A tyrosine set between an aspartate and a proline marks one end of the site on the target, a DUF4142 domain-containing protein from Acetobacteraceae. The binder is a 64-residue miniprotein with three helices. All structures and effects on binding described here come from computational prediction, not laboratory measurement.

Target sequence: MIGAATLLLCACTPDYPKLPPLPAKAAPFSTADAAFLQQANEHDLTEAAMAKLADDHARSSDVKALGARSATDYEAHRKTLASLADKHGLALTDTLMAKDQERVDRLSGLHGRAFDRAYVEAMEREAKSVQPVITTTYTTTKDSDVKAAATAMQKLDQRSISSAYSWLPQLSTRKYGKSAR

Starting binder: MSERQRGRVAQILSEAAKALRERGQAGDLDEAIYLLLHWIKEAKDEETRRAVRIALEIVRELRQ

Backbone model:
Amino acid sequence: MIGAATLLLCACTPDYPKLPPLPAKAAPFSTADAAFLQQANEHDLTEAAMAKLADDHARSSDVKALGARSATDYEAHRKTLASLADKHGLALTDTLMAKDQERVDRLSGLHGRAFDRAYVEAMEREAKSVQPVITTTYTTTKDSDVKAAATAMQKLDQRSISSAYSWLPQLSTRKYGKSAR
Amino acid sequence: MSERQRGRVAQILSEAAKALRERGQAGDLDEAIYLLLHWIKEAKDEETRRAVRIALEIVRELRQ
């Protein structure tokens, strides 16, 4: 019986396509650089996905405009990451990570003023969350294209943080203050 | 996810870990990410590519 059960399990083993060969070990592009590109790609996907909700979900015309610009700029930055990865024989993912999708889904359930505040907060939080990896990459990479990608990411994320700093006080207090008083 | 896809993802993670051990890189998550990004690029069929993307997601969560 044990031998028959073993044979049945072997007979049910899937016939998977063969995996590609392992990459050759190659010099100037590091595994740390590759990890940065994938993490930056995940960041850009998330920021763009949240930003794209603003056109239909936001009440404030300023928040709609911020979302439109952010979606465009994070998509453009992601495209440069994908091109750089492709140059090195790598393909970045093109869909949101599961936990990032969950954050976008929660945001998509909001409309109006509630959306405006939640989106600006989420945009800021996401931009801040990657600051350590930007700093590490900028200071340690030996690849000039990776350094340029980290610099561009820093500029874009600082703009997101500065925008949130300008808008959150107005979005956070105006409605409740008037209604409660 | 199907049972076939789950089995493929497990196989891919096992093969990546084996390759890293043979190269003296056991437990190096950045090396695992590099290898998986390379396999996404080089895969010849969509079933394999999709399974490698799922494996990459798992490794990315471990690194974080």
């Amino acid at each position: 019986m044990i031998g028959a059960a073993t044979l049945l399990l072997c007979a049910c083993t899937p016939d998977y396509p063969k995996l590609p060969p392992l990459p050759a070990k190659a010099a100037p592009f590091s595994t740390a650089d590759a990890a940065f590109l994938q993490q930056a790609n995940e960041h850009d996907l998330t920021e763009a996905a949240m930003a794209k909700l603003a056109d239909d979900h936001a009440r404030s015309s300023d928040v709609k405009a911020l979302g439109a610009r952010s979606a465009t700029d994070y998509e453009a930055h992601r495209k440069t990451l994908a091109s750089l990865a492709d140059k090195h024989g790598l393909a970045l993912t093109d869909t949101l990570m599961a936990k990032d999708q969950e954050r976008v889904d929660r945001l998509s359930g909001l409309h109006g003023r509630a959306f405006d505040r939640a989106y600006v907060e989420a945009m800021e939080r996401e931009a801040k969350s990657v600051q350590p990896v930007i700093t590490t990459t900028y200071t340690t990479t030996k690849d000039s294209d990776v350094k340029a990608a980290a610099t561009a990411m820093q500029k874009l994320d600082q703009r997101s943080i500065s925008s949130a700093y300008s808008w959150l006080p107005q979005l956070s207090t105006r409605k409740y203050g008037k209604s409660a008083r | 996810m199907s049972e076939r896809q789950r089995g493929r993802v497990a196989q891919i993670l096992s093969e990546a870990a084996k390759a890293l051990r043979e190269r003296g890189q056991a437990g190096d998550l950045d090396e695992a990410i590099y290898l998986l990004l390379h396999w996404i690029k080089e895969a010849k069929d969509e079933e394999t590519r999709r399974a490698v993307r799922i494996a990459l997601e798992i490794v990315r969560e471990l690194r974080q």

Binder helix 1 follows the target's proline-rich loop from that tyrosine, Tyr16, to Pro23. Helix 2 meets this loop, the target helix around Ala34 and a second loop around Leu90, while helix 3 reaches target Glu42 and Met97. Each mutant is made from and compared with the current lead, initially the starting binder.

The first mutant combines R8Q and L37Q. Binder Arg8 lies against target Tyr16, Pro17 and Leu19, while binder Leu37 sits among target Ala34, Gln38, Leu90 and Leu92. Given these edits, the model would expect greatly diminished binding. No reliable bound arrangement emerges. A polar amide probably suits the leucine's largely nonpolar surroundings poorly, but the effects of the two edits cannot be separated.

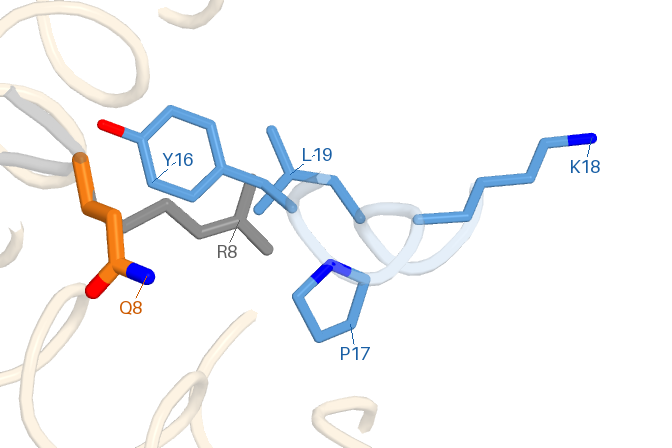
R8Q beside target Tyr16, Pro17 and Leu19, with the old side chain gray, the new one orange and target residues blue. Here and below, any dashes link polar atoms that lie close in one sampled model; only those that persist from model to model count as bonds in the text.

Y34K replaces a helix 2 tyrosine that rests on target Pro23, Thr31, Ala34 and Leu90. Predicted binding, given this edit, drops sharply. The mutant cannot be placed on the target with confidence, likely because a flexible, charged chain cannot cover this patch as an aromatic ring does.

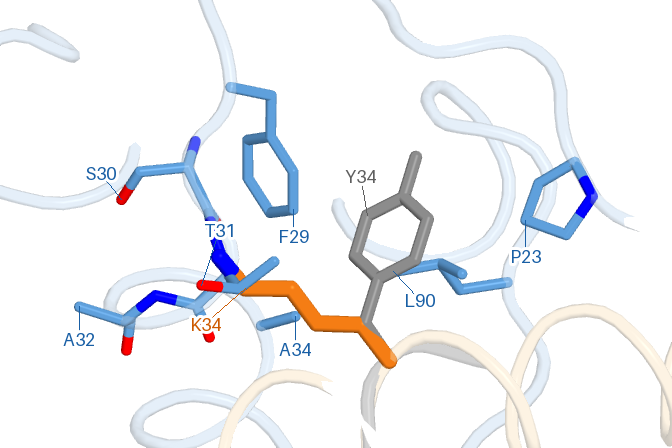
Y34K with target Pro23, Thr31, Ala34 and Leu90.

A19S adds a hydroxyl to a helix 1 alanine that touches target Leu22. The edit leaves the design a much weaker binder in the prediction. Its position on the target becomes uncertain, perhaps because a polar group is costly to bury against leucine and serine favors helices less than alanine does.

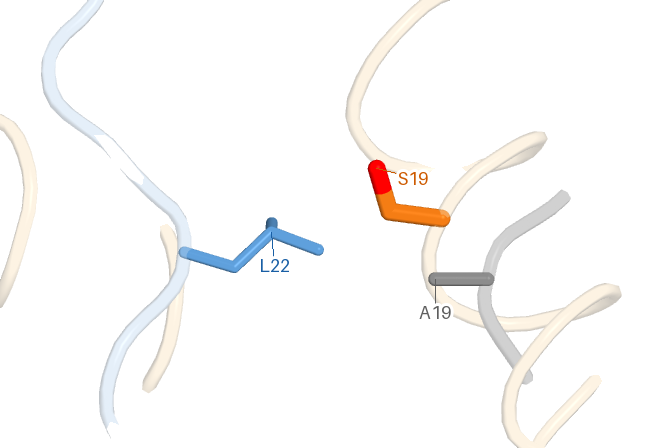
A19S next to target Leu22.

L37I alters the helix 2 leucine that contacts target Ala34, Gln38, Leu90 and Leu92 and shares a backbone hydrogen bond with target Ala91. The mutant is predicted to be a far poorer binder than the current lead. It yields no dependable complex. Isoleucine matches leucine in size and nonpolar character, so its branching close to the backbone may be the obstacle.

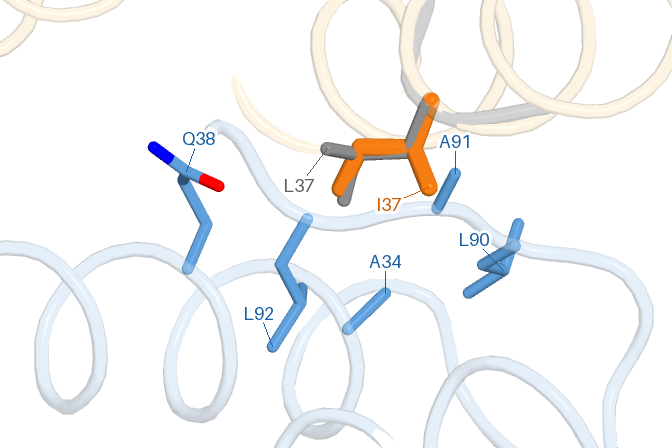
L37I among target Ala34, Gln38, Leu90 and Leu92.

K41W replaces a helix 2 lysine that forms a salt bridge with target Asp86 and lies along target Gly89, Leu90 and Ala91. After this edit, the computed affinity is much lower. No convincing binding mode remains. Tryptophan cannot supply the charge pair, and its rigid ring may be too bulky for this loop.

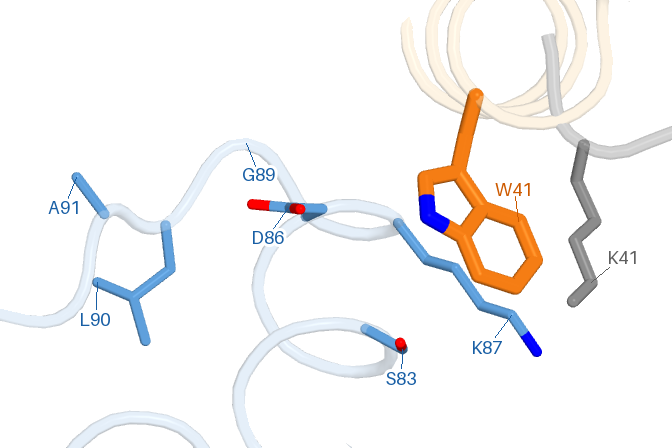
K41W near target Asp86, Gly89, Leu90 and Ala91.

D30G and A43M come together. Binder Asp30, in helix 2, contacts target Thr31 and Ala35, while Ala43, in a binder loop, only grazes target Pro20. Given both edits, the model would expect severely diminished binding. The complex is no longer well defined. Glycine may loosen the helix, or methionine may crowd its neighbors, but neither is tested alone.

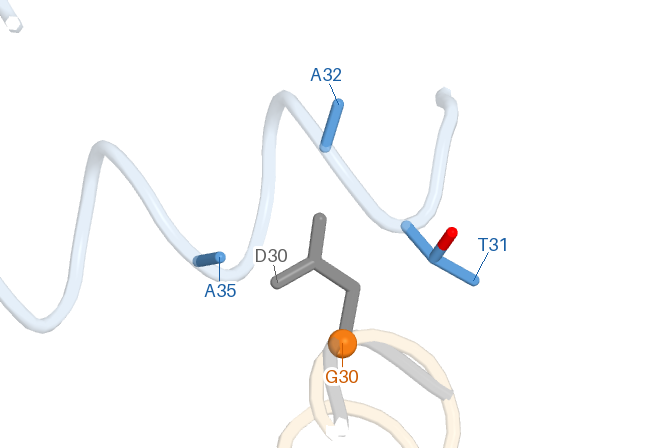
D30G with target Thr31, Ala32 and Ala35.

I40L changes a helix 2 isoleucine that touches target Ala91. Modelled binding, given this edit, rises. Leu40 keeps that contact and also reaches target Leu92 and Thr93, suggesting that a branch farther from the backbone fits this stretch of loop better. This mutant becomes the current lead.

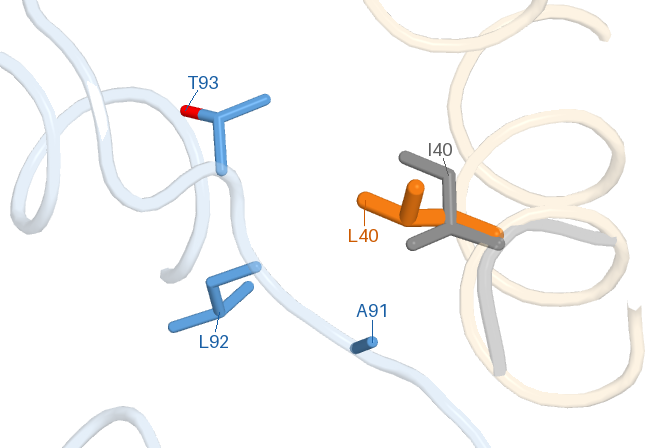
I40L alongside target Ala91, Leu92 and Thr93.

Y34K is now made in the Leu40 background, where binder Tyr34 contacts target Pro23, Phe29, Thr31, Ala34 and Leu90. The edit is predicted to leave the design a much weaker binder. Again no trustworthy placement is found, so the added packing at position 40 apparently cannot make up for the ring.

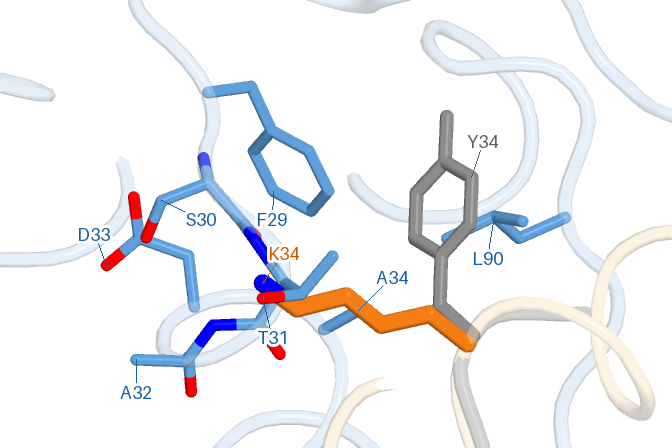
Y34K with target Phe29, Thr31, Ala34 and Leu90.

R23Q shortens a helix 1 arginine that leans on target Leu22 and hydrogen bonds to the backbone of target Pro23. The expected result is a far poorer binder than the current lead. Gln23 only brushes target Leu22 and Lys25. Binder Tyr34 also loses contact with target Thr31 and Ala34, and binder Leu37 with target Ala34, so the arginine's reach may help keep helix 2 seated.

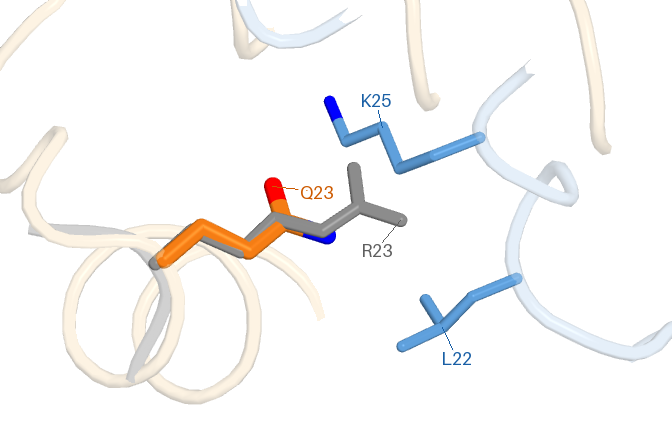
R23Q near target Leu22 and Lys25.

I12M exchanges a helix 1 isoleucine that rests against target Leu19. After this edit, the predicted affinity is higher. Met12 touches the same leucine. Elsewhere, binder Arg23 and Tyr34 gain contacts with target Lys25 and Ala27, respectively, and binder Trp39 gains a hydrogen bond to the target Pro21 backbone, while binder Gln64 loses its bond to target Lys99. Flexible methionine may let the binder settle more closely along the loop. The edit joins I40L in the current lead.

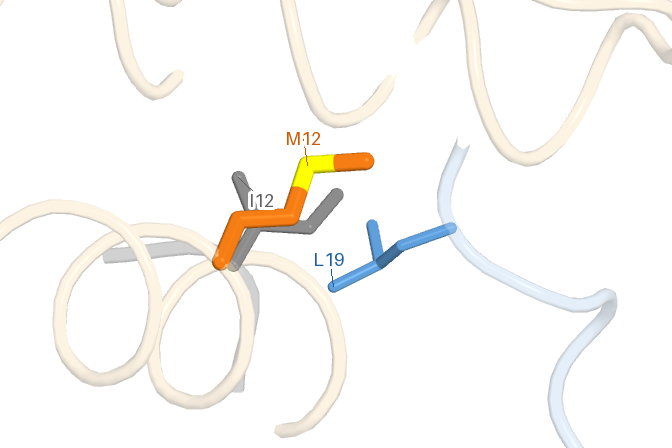
I12M beside target Leu19.

D28N is paired with R53K. Binder Asp28 lies in a loop with no persistent target contact, and binder Arg53, in helix 3, skims target Thr93, Asp94 and Thr95. Given this pair, the model would expect improved binding. Asn28 remains unengaged, whereas Lys53 lies against target Thr93 and Met97 and hydrogen bonds to target Thr95 and the Leu96 backbone. These contacts suggest a contribution from the lysine, although no mutant isolates it. Both edits are carried forward.

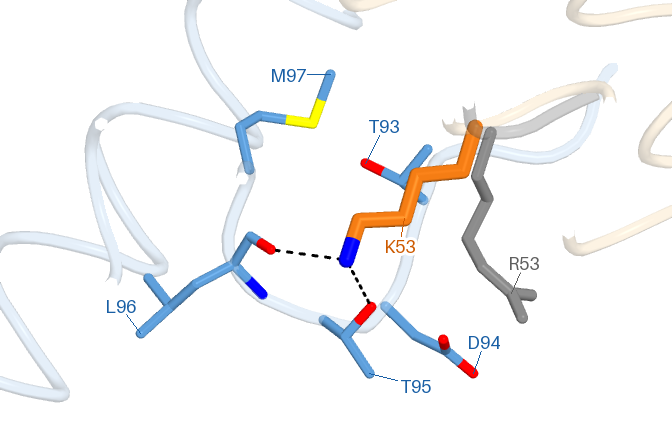
R53K with the target segment from Thr93 to Met97.

Y34E puts an acid in place of the binder tyrosine covering target Pro23, Thr31, Ala34 and Leu90. Computed binding, given this edit, drops steeply. Glu34 forms a salt bridge with target Lys87 and the binder shifts, parting its Asp30 from target Thr31 and Ala32 and its Ile33 from target Ala35. Neither charge appears able to substitute for the ring's broad packing surface.

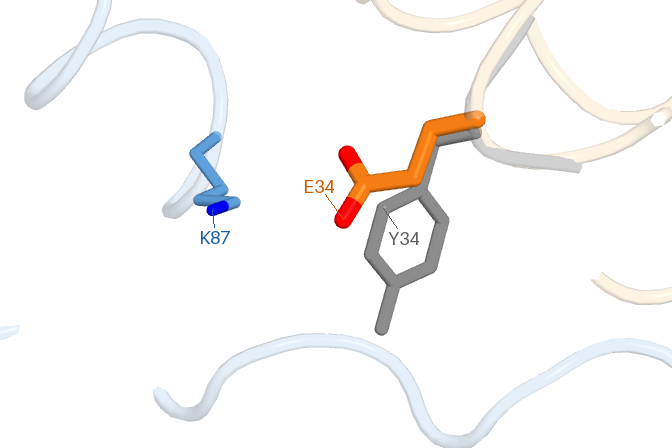
Y34E and target Lys87.

R60I replaces a helix 3 arginine that contacts target Gln39 and forms a salt bridge with target Glu42. The edit leaves the design about as good a binder in the model. Ile60 makes only glancing contact with target Gln38, Glu42 and Met97, but binder Arg63 gains a hydrogen bond to target Gln39, which may offset the loss. The current lead keeps Arg60.

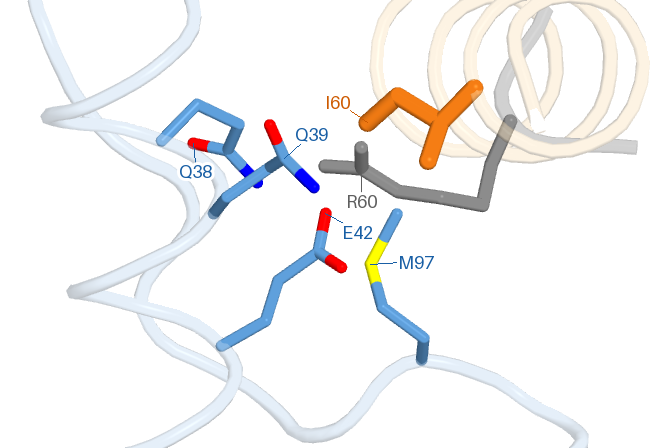
R60I near target Gln38, Gln39, Glu42 and Met97.

E42A trims a glutamate in binder helix 2 that touches target Pro20. The mutant is predicted to be roughly on par with the current lead. Ala42 still touches the proline, suggesting that this contact does not need the carboxylate. The edit is not retained.

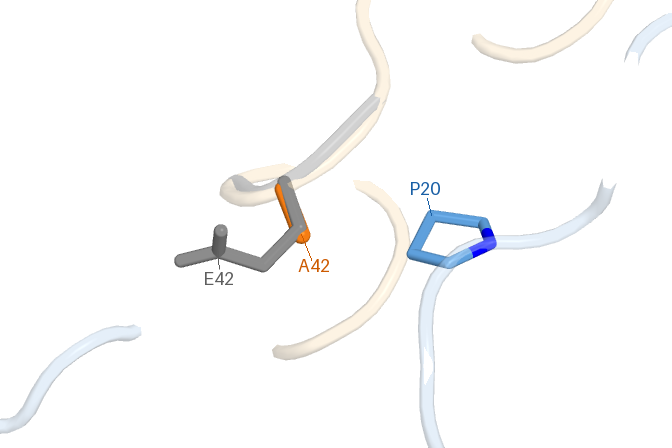
E42A beside target Pro20.

R8E reverses the charge of the helix 1 arginine that lies over target Tyr16, Pro17 and Leu19, with backbone-mediated hydrogen bonds to Tyr16 and Pro17. After this edit, the expected affinity is lower. Glu8 keeps only its packing against Pro17, binder Arg4 loses its hold on target Tyr16, and binder Arg23 leaves target Lys25. The likely cause is that glutamate's shorter side chain cannot donate a hydrogen bond to the loop's carbonyls.

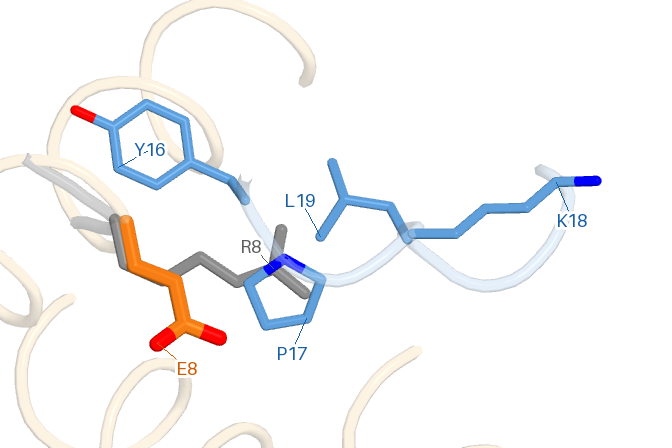
R8E with target Tyr16, Pro17, Lys18 and Leu19.

D30E is combined with E61A. Binder Asp30 contacts target Thr31, Ala32 and Ala35, and binder Glu61, in helix 3, forms a salt bridge with target Lys99. Given these edits, the model would expect essentially unaltered binding. Glu30 still meets Thr31 and Ala32, while Ala61 has no lasting target contact. The salt bridge may add little, though opposing effects could cancel. Neither edit is kept.

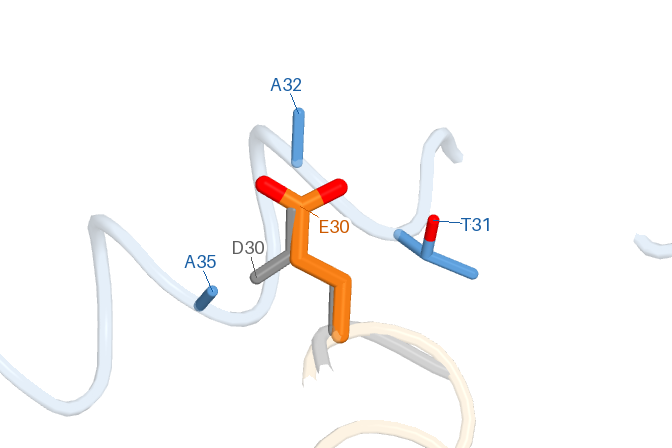
D30E with target Thr31, Ala32 and Ala35.

The best design overall carries I12M, D28N, I40L and R53K. It is predicted to bind far better than the starting binder, and its interface is modelled with confidence.

Final binder: MSERQRGRVAQMLSEAAKALRERGQAGNLDEAIYLLLHWLKEAKDEETRRAVKIALEIVRELRQ

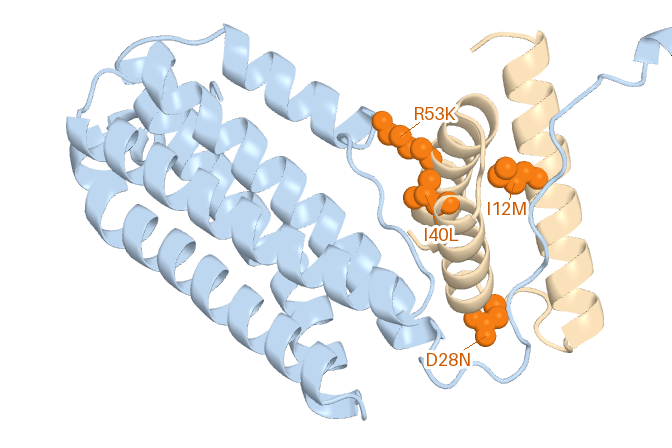
The whole final complex, with the target pale blue, the binder pale orange and side chains that differ from the start as orange spheres.

The predictions favor an interface centered on binder helix 2, with an aromatic Tyr34 over target Pro23, Ala34 and Leu90, leucine rather than isoleucine at positions 37 and 40, and Lys41 paired with target Asp86. Along the proline-rich loop, they favor binder Arg8 and Arg23 as long hydrogen bond donors to the target backbone, flexible Met12 against target Leu19, and small, nonpolar Ala19 against target Leu22. Binder Lys53 near target Thr95 is also favored, with the caveat that it is tested only alongside Asn28.

Binder positions 42 and 60 tolerate the replacements tried, as do 30 and 61 when D30E and E61A are made together. The predictions argue against either charge at position 34, an acid at 8, serine at 19, glutamine at 23, tryptophan at 41, and the pairs R8Q with L37Q and D30G with A43M.